# Designing a nanobody against a bacterial 4Fe-4S Mo/W bis-MGD-type domain-containing protein

Our target was a bacterial 4Fe-4S Mo/W bis-MGD-type domain-containing protein, or possibly one domain of it.

Target sequence: METRELICIGCPMGCPLKVEMENGEVVSVSGNTCKRGDVYARKEVTNPTRIVTSSVIVEGGSLAAVSVKTKEDIPKGKIFDIMKELKGVKVNAPVHIGDVILSNVAGTGVDIIATKNVL

Starting nanobody, numbered sequentially along the chain: QVQLQESGGGLVQAGGSLRLSCAASGSVENLYMMGWYRQAPGKLRELVAAIEIDGTTNYADSVKGRFTISRDNAKNTVYLQMNSLKAEDTAVYYCNAIRDIGHELELYWGQGTQVTVSS

Backbone model:
């Protein structure tokens, strides 16, 4: 029996949640005041996903770096692979919002896109 | 915004030791992971070590048994103790941090500190 403690992000209440697990399976969720907390807790302990944001170096632009993000959520466990692919990435100005900086990052099928114009 | 400042690099003889430090400032709540990458001239950047907020560590095979990562949560600082240094450890070492804000992982990088191992 393993216990995970979480804070629900499904609403402004921020309910403290307790998740009990056995052999990687969710046994119970408690502390939630609504169904969204139960759904959130079960997903978070079994298959957490995130948008990943960072910055990359820009050469020849008005700024030396541009902010970037994954276009969609990606599995949280892919973070090491994503960090490896992002470190050292350089792009040339101009950069426009929505430009694909890396395609199919870490084999996720998700692109990393620019979130700022750098002219 | 998280700013990362590395320190502790320098010149050391093979077999020697160095301790790198990286202090995080700014929005330092929920620094899920902190760690170190390195890049030698003419080589690709590689992960060296990472430590999660719960103390879980991950090391590159090339440094296991020689390097130890630790963190001081009160100071929002990560350390890399590097023992039994070899010429191939010569590189610029970059601190990184990952802030987990629920739906998003924010990746931050330091400016790097030079480590030179002489034979």

Every structure and binding outcome here came from computation, and none was measured.

## Design 1: L105V

So, L105V, in the binder's CDR3 loop, versus the starting sequence: the variant was predicted to bind more weakly. Valine kept the position hydrophobic but shortened its reach. Neither sequence could be placed reliably on the target, so there were no contacts to explain the difference. The starting nanobody remained the parent sequence, the one on which the next swap was made.

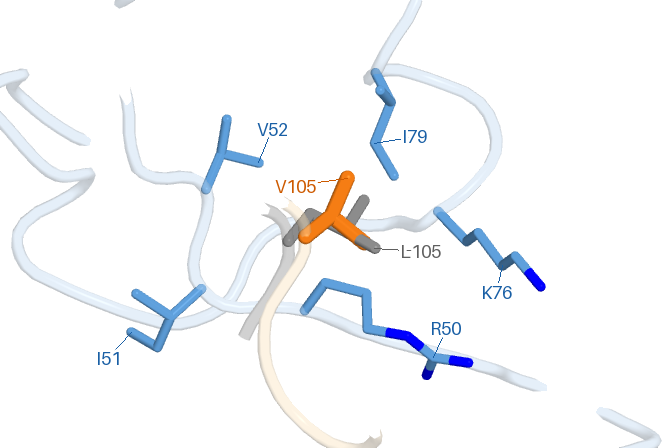
Binder swap L105V, with the old side chain in gray, the new one in orange, and target R50, I51, V52, K76 and I79 in blue. Throughout, dashed lines are the polar contacts of just the one model drawn; only those that persist from model to model count as bonds in the text.

## Design 2: N58W

As for N58W, in the binder's CDR2, it was predicted to bind about as well as the parent sequence. A small amide became a large aromatic side chain, but the nanobody's position on the target was uncertain both before and after. The swap was not kept.

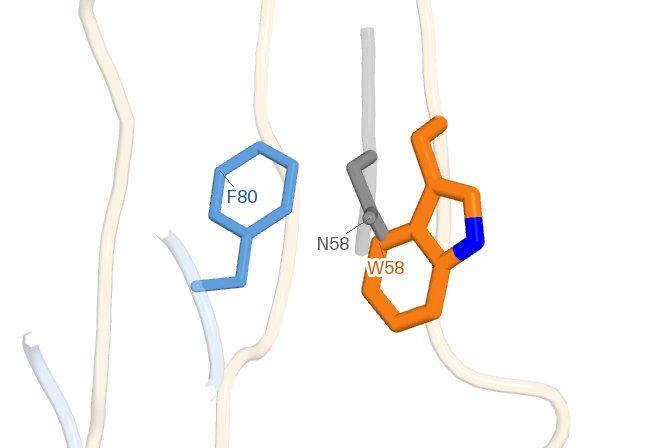
Binder swap N58W, shown with target F80.

## Design 3: L105E

For L105E, the predicted outcome was a loss of affinity. This put a negative charge in place of the hydrophobic CDR3 leucine. Again, neither complex was modelled well enough to tell us why it mattered, and leucine stayed.

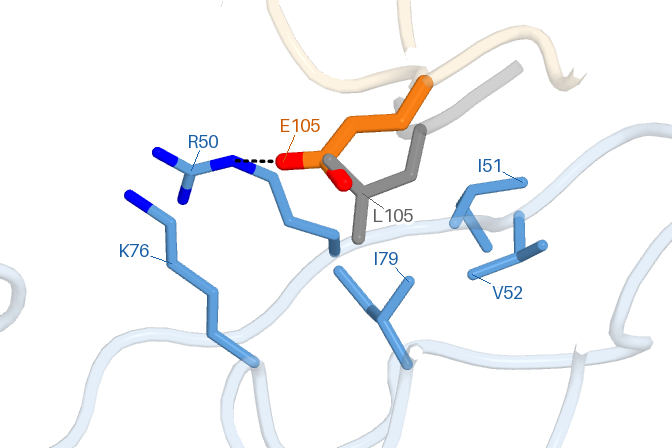
Binder swap L105E, with target R50, I51, V52, K76 and I79.

## Design 4: N58H

Now, N58H versus the parent sequence: this variant was predicted to bind more tightly. With asparagine there had been no dependable picture of the complex. With histidine one emerged, and binder H58 rested against F80, on a target helix.

Histidine plausibly offered that phenyl ring more packing surface than asparagine had. Size alone could not be the answer, though, since tryptophan had not helped. N58H was carried forward.

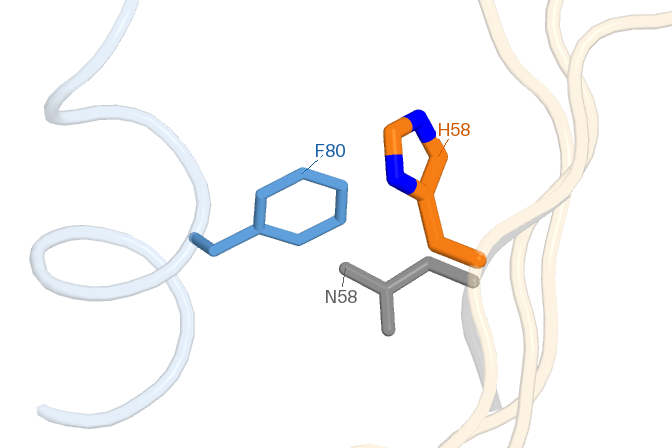
Binder swap N58H, shown with target F80.

## Design 5: L105K

With L105K, the nanobody was predicted to hold the target far more loosely. This time we could see what the leucine had been doing. In the parent sequence, its side chain lay against target R50, K76 and I79, while its backbone hydrogen-bonded to the target strand at I51 and T53.

With lysine, the model no longer settled on a clear arrangement. A positive charge was probably unwelcome beside target R50 and K76, and a poor partner for hydrophobic I79. The swap was dropped.

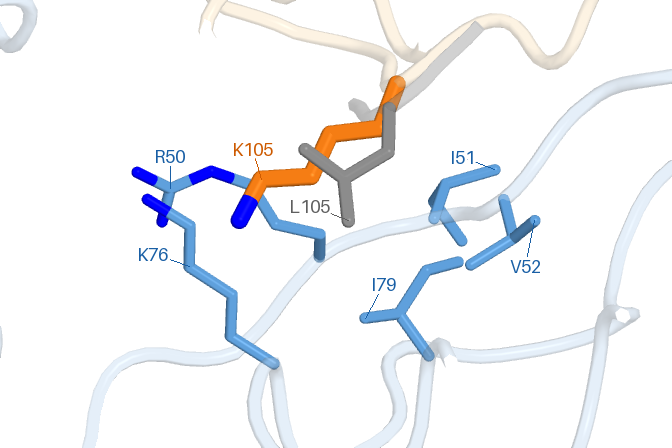
Binder swap L105K, laid onto the parent sequence's pose, with target R50, I51, V52, K76 and I79.

## Design 6: L107I

For L107I, in CDR3, the prediction was a gain of affinity. Binder L107 had touched target V52, I79 and M83 and made a backbone hydrogen bond with T53. Isoleucine preserved all of that and also reached target S54, while binder E104 picked up contact with target T53.

Isoleucine branches close to the backbone and favors extended strands, which may have suited a segment running alongside a target strand. L107I joined N58H in the parent sequence.

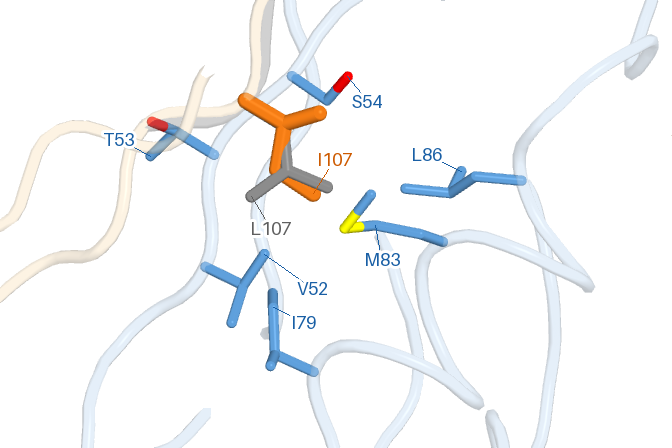
Binder swap L107I, with target V52, T53, S54, I79, M83 and L86.

## Design 7: I98V

So, I98V versus the parent sequence: predicted binding was about the same. Despite being a carbon smaller, valine met target I79 and M83 as the CDR3 isoleucine had. Binder R45 also gained a hydrogen bond to the backbone of target K87, with no evident net benefit. I98 was retained.

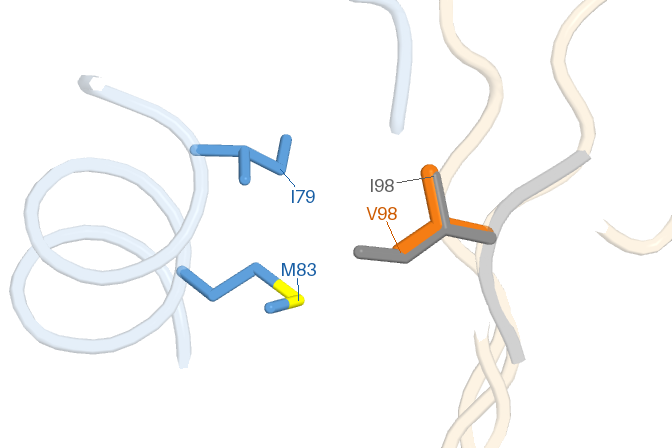
Binder swap I98V, shown with target I79 and M83.

## Design 8: I107S

Turning to I107S, we saw far looser predicted binding. Binder I107 had nestled among target V52, S54, I79 and M83, whereas the serine variant could not be positioned with confidence. A small, polar side chain presumably left that largely hydrophobic patch uncovered. Isoleucine stayed.

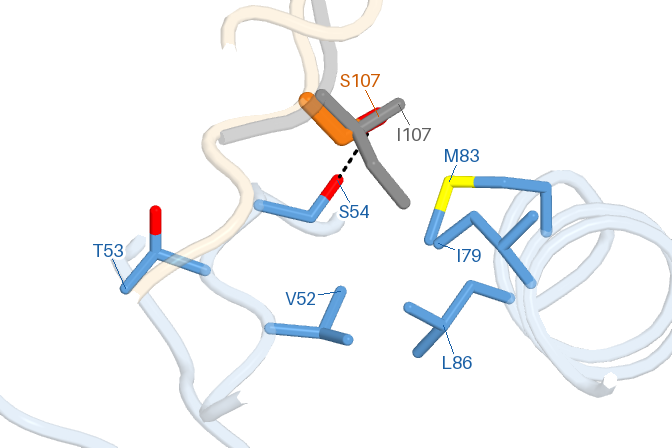
Binder swap I107S, with target V52, T53, S54, I79, M83 and L86.

## Design 9: Y32L

For Y32L, in CDR1, the computed outcome was a large loss of affinity. Binder Y32 had leaned on target K76, and with leucine there was no reliable complex. An aromatic ring offers a flat face to a lysine's long side chain, and hydrophobicity alone apparently could not replace it. The swap was set aside.

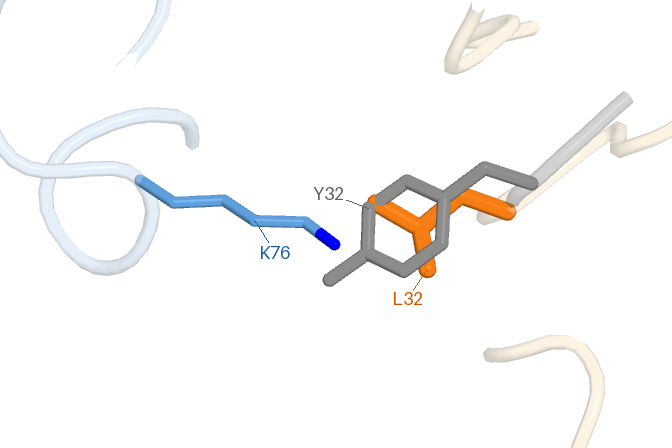
Binder swap Y32L, shown with target K76.

## Design 10: Y32Q

Next, Y32Q versus the parent sequence: the variant was predicted to bind far more weakly. Where tyrosine had met target K76, glutamine found no consistent partner, and binder L47 also lost touch with target F80. Since neither a hydrophobic nor a polar replacement had served, the ring itself seemed to matter. Y32 remained.

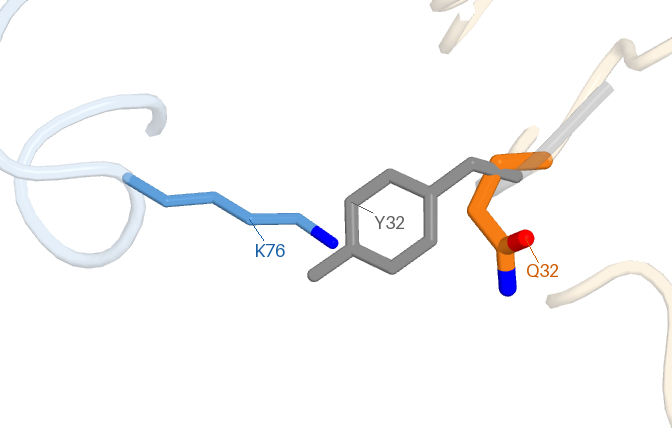
Binder swap Y32Q, shown with target K76.

## Design 11: H58K

As for H58K, it was expected to bind much like the parent sequence. Lysine lay against target F80 as histidine had, probably using the hydrocarbon part of its side chain. That suggested this binder position could manage without a ring. With no advantage to the swap, H58 stayed.

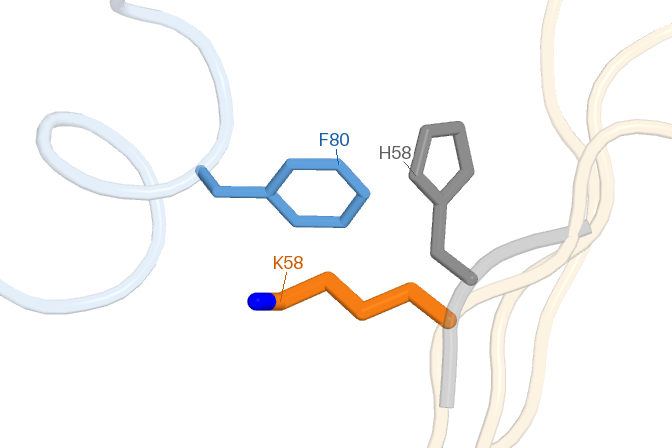
Binder swap H58K, shown with target F80.

## Design 12: D100N

For D100N, in CDR3, the predicted outcome was a large drop in affinity. Binder D100 had formed salt bridges with target R50 and K76. Asparagine, similar in shape but neutral, only grazed R50.

The loop's other contacts shifted too. Binder G102 lost its backbone hydrogen bond to target R50, and binder E104 and L105 lost their packing against target T53 and K76, respectively. Binder H103 gained contact with target R50 and D73, including a hydrogen bond to D73, but that did not compensate. The comparison pointed to the negative charge, and D100 was kept.

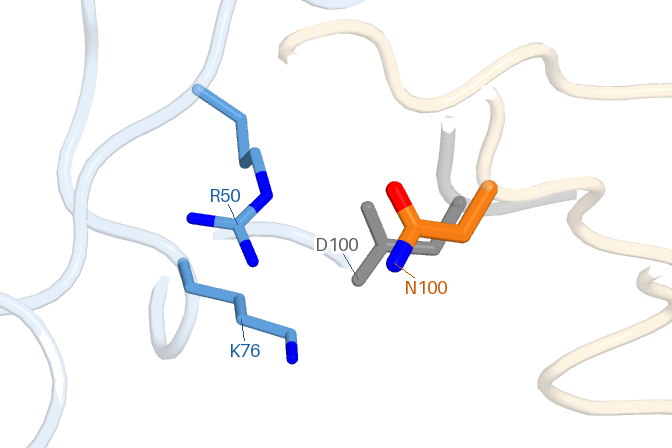
Binder swap D100N, shown with target R50 and K76.

## Design 13: I107N

So, I107N versus the parent sequence: modelled binding was much weaker. Isoleucine's fit against target V52, S54, I79 and M83 gave way to an uncertain complex. Asparagine was closer to isoleucine in size than serine had been, so polarity looked like the shared problem. The parent sequence was unchanged.

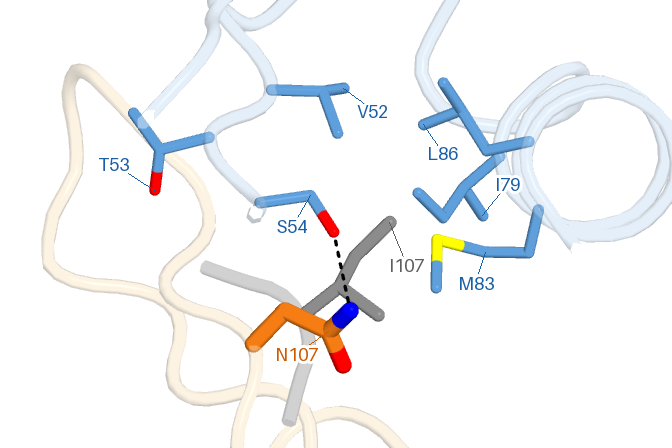
Binder swap I107N, with target V52, T53, S54, I79, M83 and L86.

## Design 14: L105F

With L105F, the nanobody was predicted to bind more loosely. Phenylalanine kept leucine's contacts with target R50, K76 and I79, along with the backbone pairing to I51 and T53. It even added contact with target V52 and a further hydrogen bond from its backbone to T53.

The contacts therefore did not explain the loss, although the rigid ring may have fitted less comfortably. Leucine stayed.

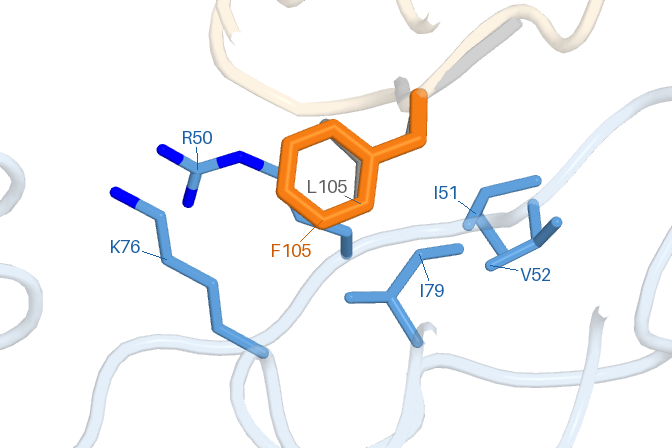
Binder swap L105F, with target R50, I51, V52, K76 and I79.

## Design 15: L105T

For L105T, the prediction was a steep loss of affinity, and no trustworthy placement remained. Shorter and more polar than leucine, threonine probably could not reproduce its packing against target I79 and the hydrocarbon stems of R50 and K76. The earlier loss with valine fitted that need for reach. The swap was discarded.

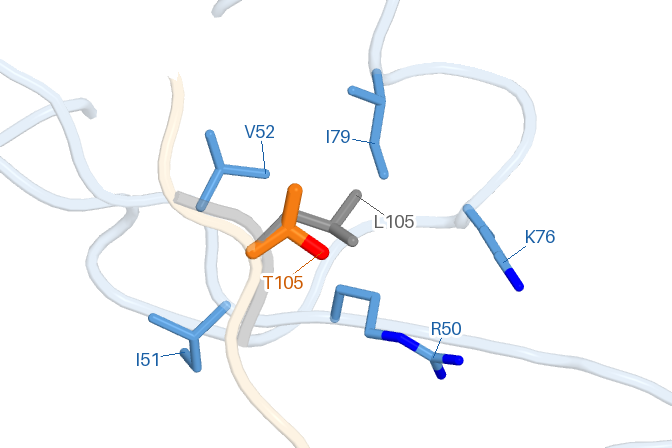
Binder swap L105T, with target R50, I51, V52, K76 and I79.

## Design 16: M33I

Now, M33I, in CDR1, versus the parent sequence: the variant was predicted to bind more tightly. Methionine and isoleucine both sat against target F80, while binder L47 lost its contact with that ring, so the contacts gave no clear reason for the gain. Perhaps the less flexible isoleucine gave up less freedom on packing. M33I was carried forward with N58H and L107I.

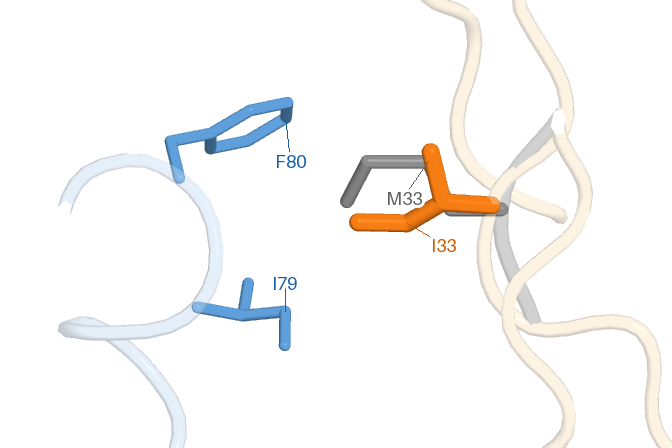
Binder swap M33I, shown with target I79 and F80.

## Design 17: E106T

As for E106T, in CDR3, it gave tighter predicted binding than the parent sequence. Glutamate had only brushed target T53, whereas threonine formed a hydrogen bond with it. Meanwhile, a hydrogen bond from the backbone of binder L105 to target T53 disappeared, though their backbone-to-backbone pairing remained.

Threonine's short reach, hydroxyl group and preference for strands may all have suited this spot. E106T entered the parent sequence.

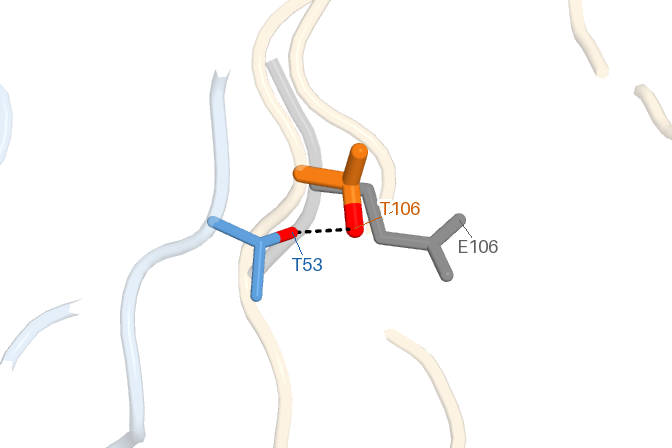
Binder swap E106T, shown with target T53.

## Design 18: D100G

For D100G, the computed outcome was a large loss of affinity. Glycine removed the side chain that had formed salt bridges with target R50 and K76, and the nanobody's placement became uncertain. Extra loop flexibility may have contributed, but D100N had already suggested that losing the charge was enough. Aspartate stayed.

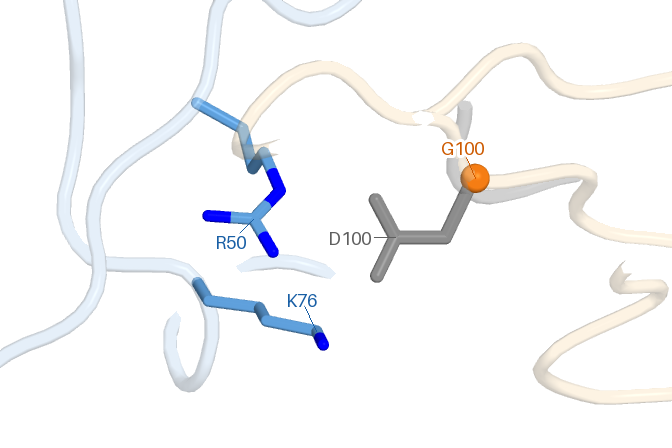
Binder swap D100G, laid onto the parent sequence's pose, with target R50 and K76.

## Design 19: D100L

So, D100L versus the parent sequence: predicted binding was far weaker, with no convincing model of the complex. Leucine offered bulk but no charge to pair with target R50 and K76, the likely shortcoming it shared with asparagine and glycine. The swap was not kept.

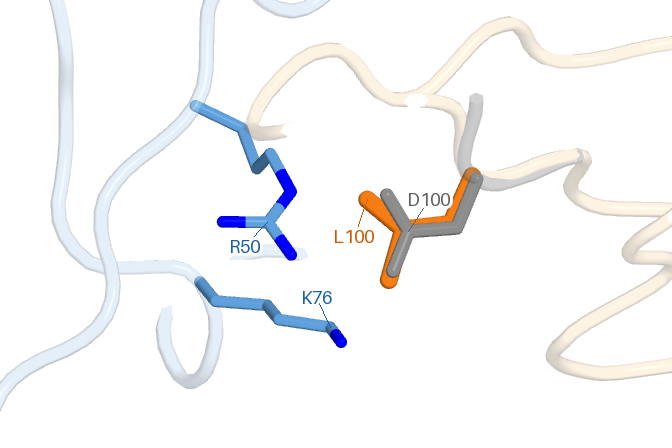
Binder swap D100L, laid onto the parent sequence's pose, with target R50 and K76.

## What the predictions favored

The best design overall was design 17, carrying M33I, N58H, E106T and L107I. Its predicted binding was far better than that of the starting nanobody, although its interface was modelled with only moderate confidence.

Final sequence: QVQLQESGGGLVQAGGSLRLSCAASGSVENLYIMGWYRQAPGKLRELVAAIEIDGTTHYADSVKGRFTISRDNAKNTVYLQMNSLKAEDTAVYYCNAIRDIGHELTIYWGQGTQVTVSS

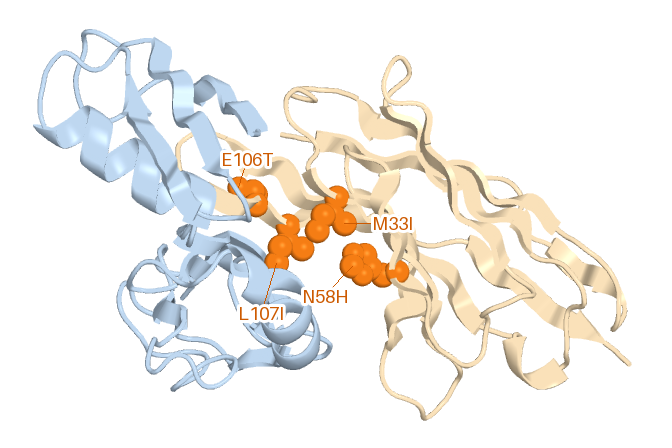
The whole final complex, with the target in pale blue, the binder in pale orange, and the side chains that differ from the start as orange spheres.

So what did this target want from a binder? The predictions favored a CDR3 that paired with the target strand, with the backbones of binder H103, L105 and I107 hydrogen-bonding along target I51 and T53. Leucine at binder 105 and isoleucine at 107 covered the hydrophobic surface of target V52, I79 and M83. Between them, threonine at 106 supplied a hydrogen bond to target T53. At binder 98, either isoleucine or valine served against target I79 and M83.

For the target's basic residues, the predictions favored a negatively charged aspartate at binder 100, facing R50 and K76, and an aromatic tyrosine at binder 32, against K76. Around target F80, they favored isoleucine at binder 33 and histidine or lysine at 58. The binder's framework also took part, with Y37 and W109 against target M83 and with L44 and R45 at target K87, though those positions were never varied.

The swaps to avoid, by these predictions, were those that removed the charge at binder 100, took away the ring at 32, or put a polar side chain at 107. Binder 105 was particular about shape as well as chemistry: charged and polar replacements lost ground, and so did both the smaller valine and the larger phenylalanine.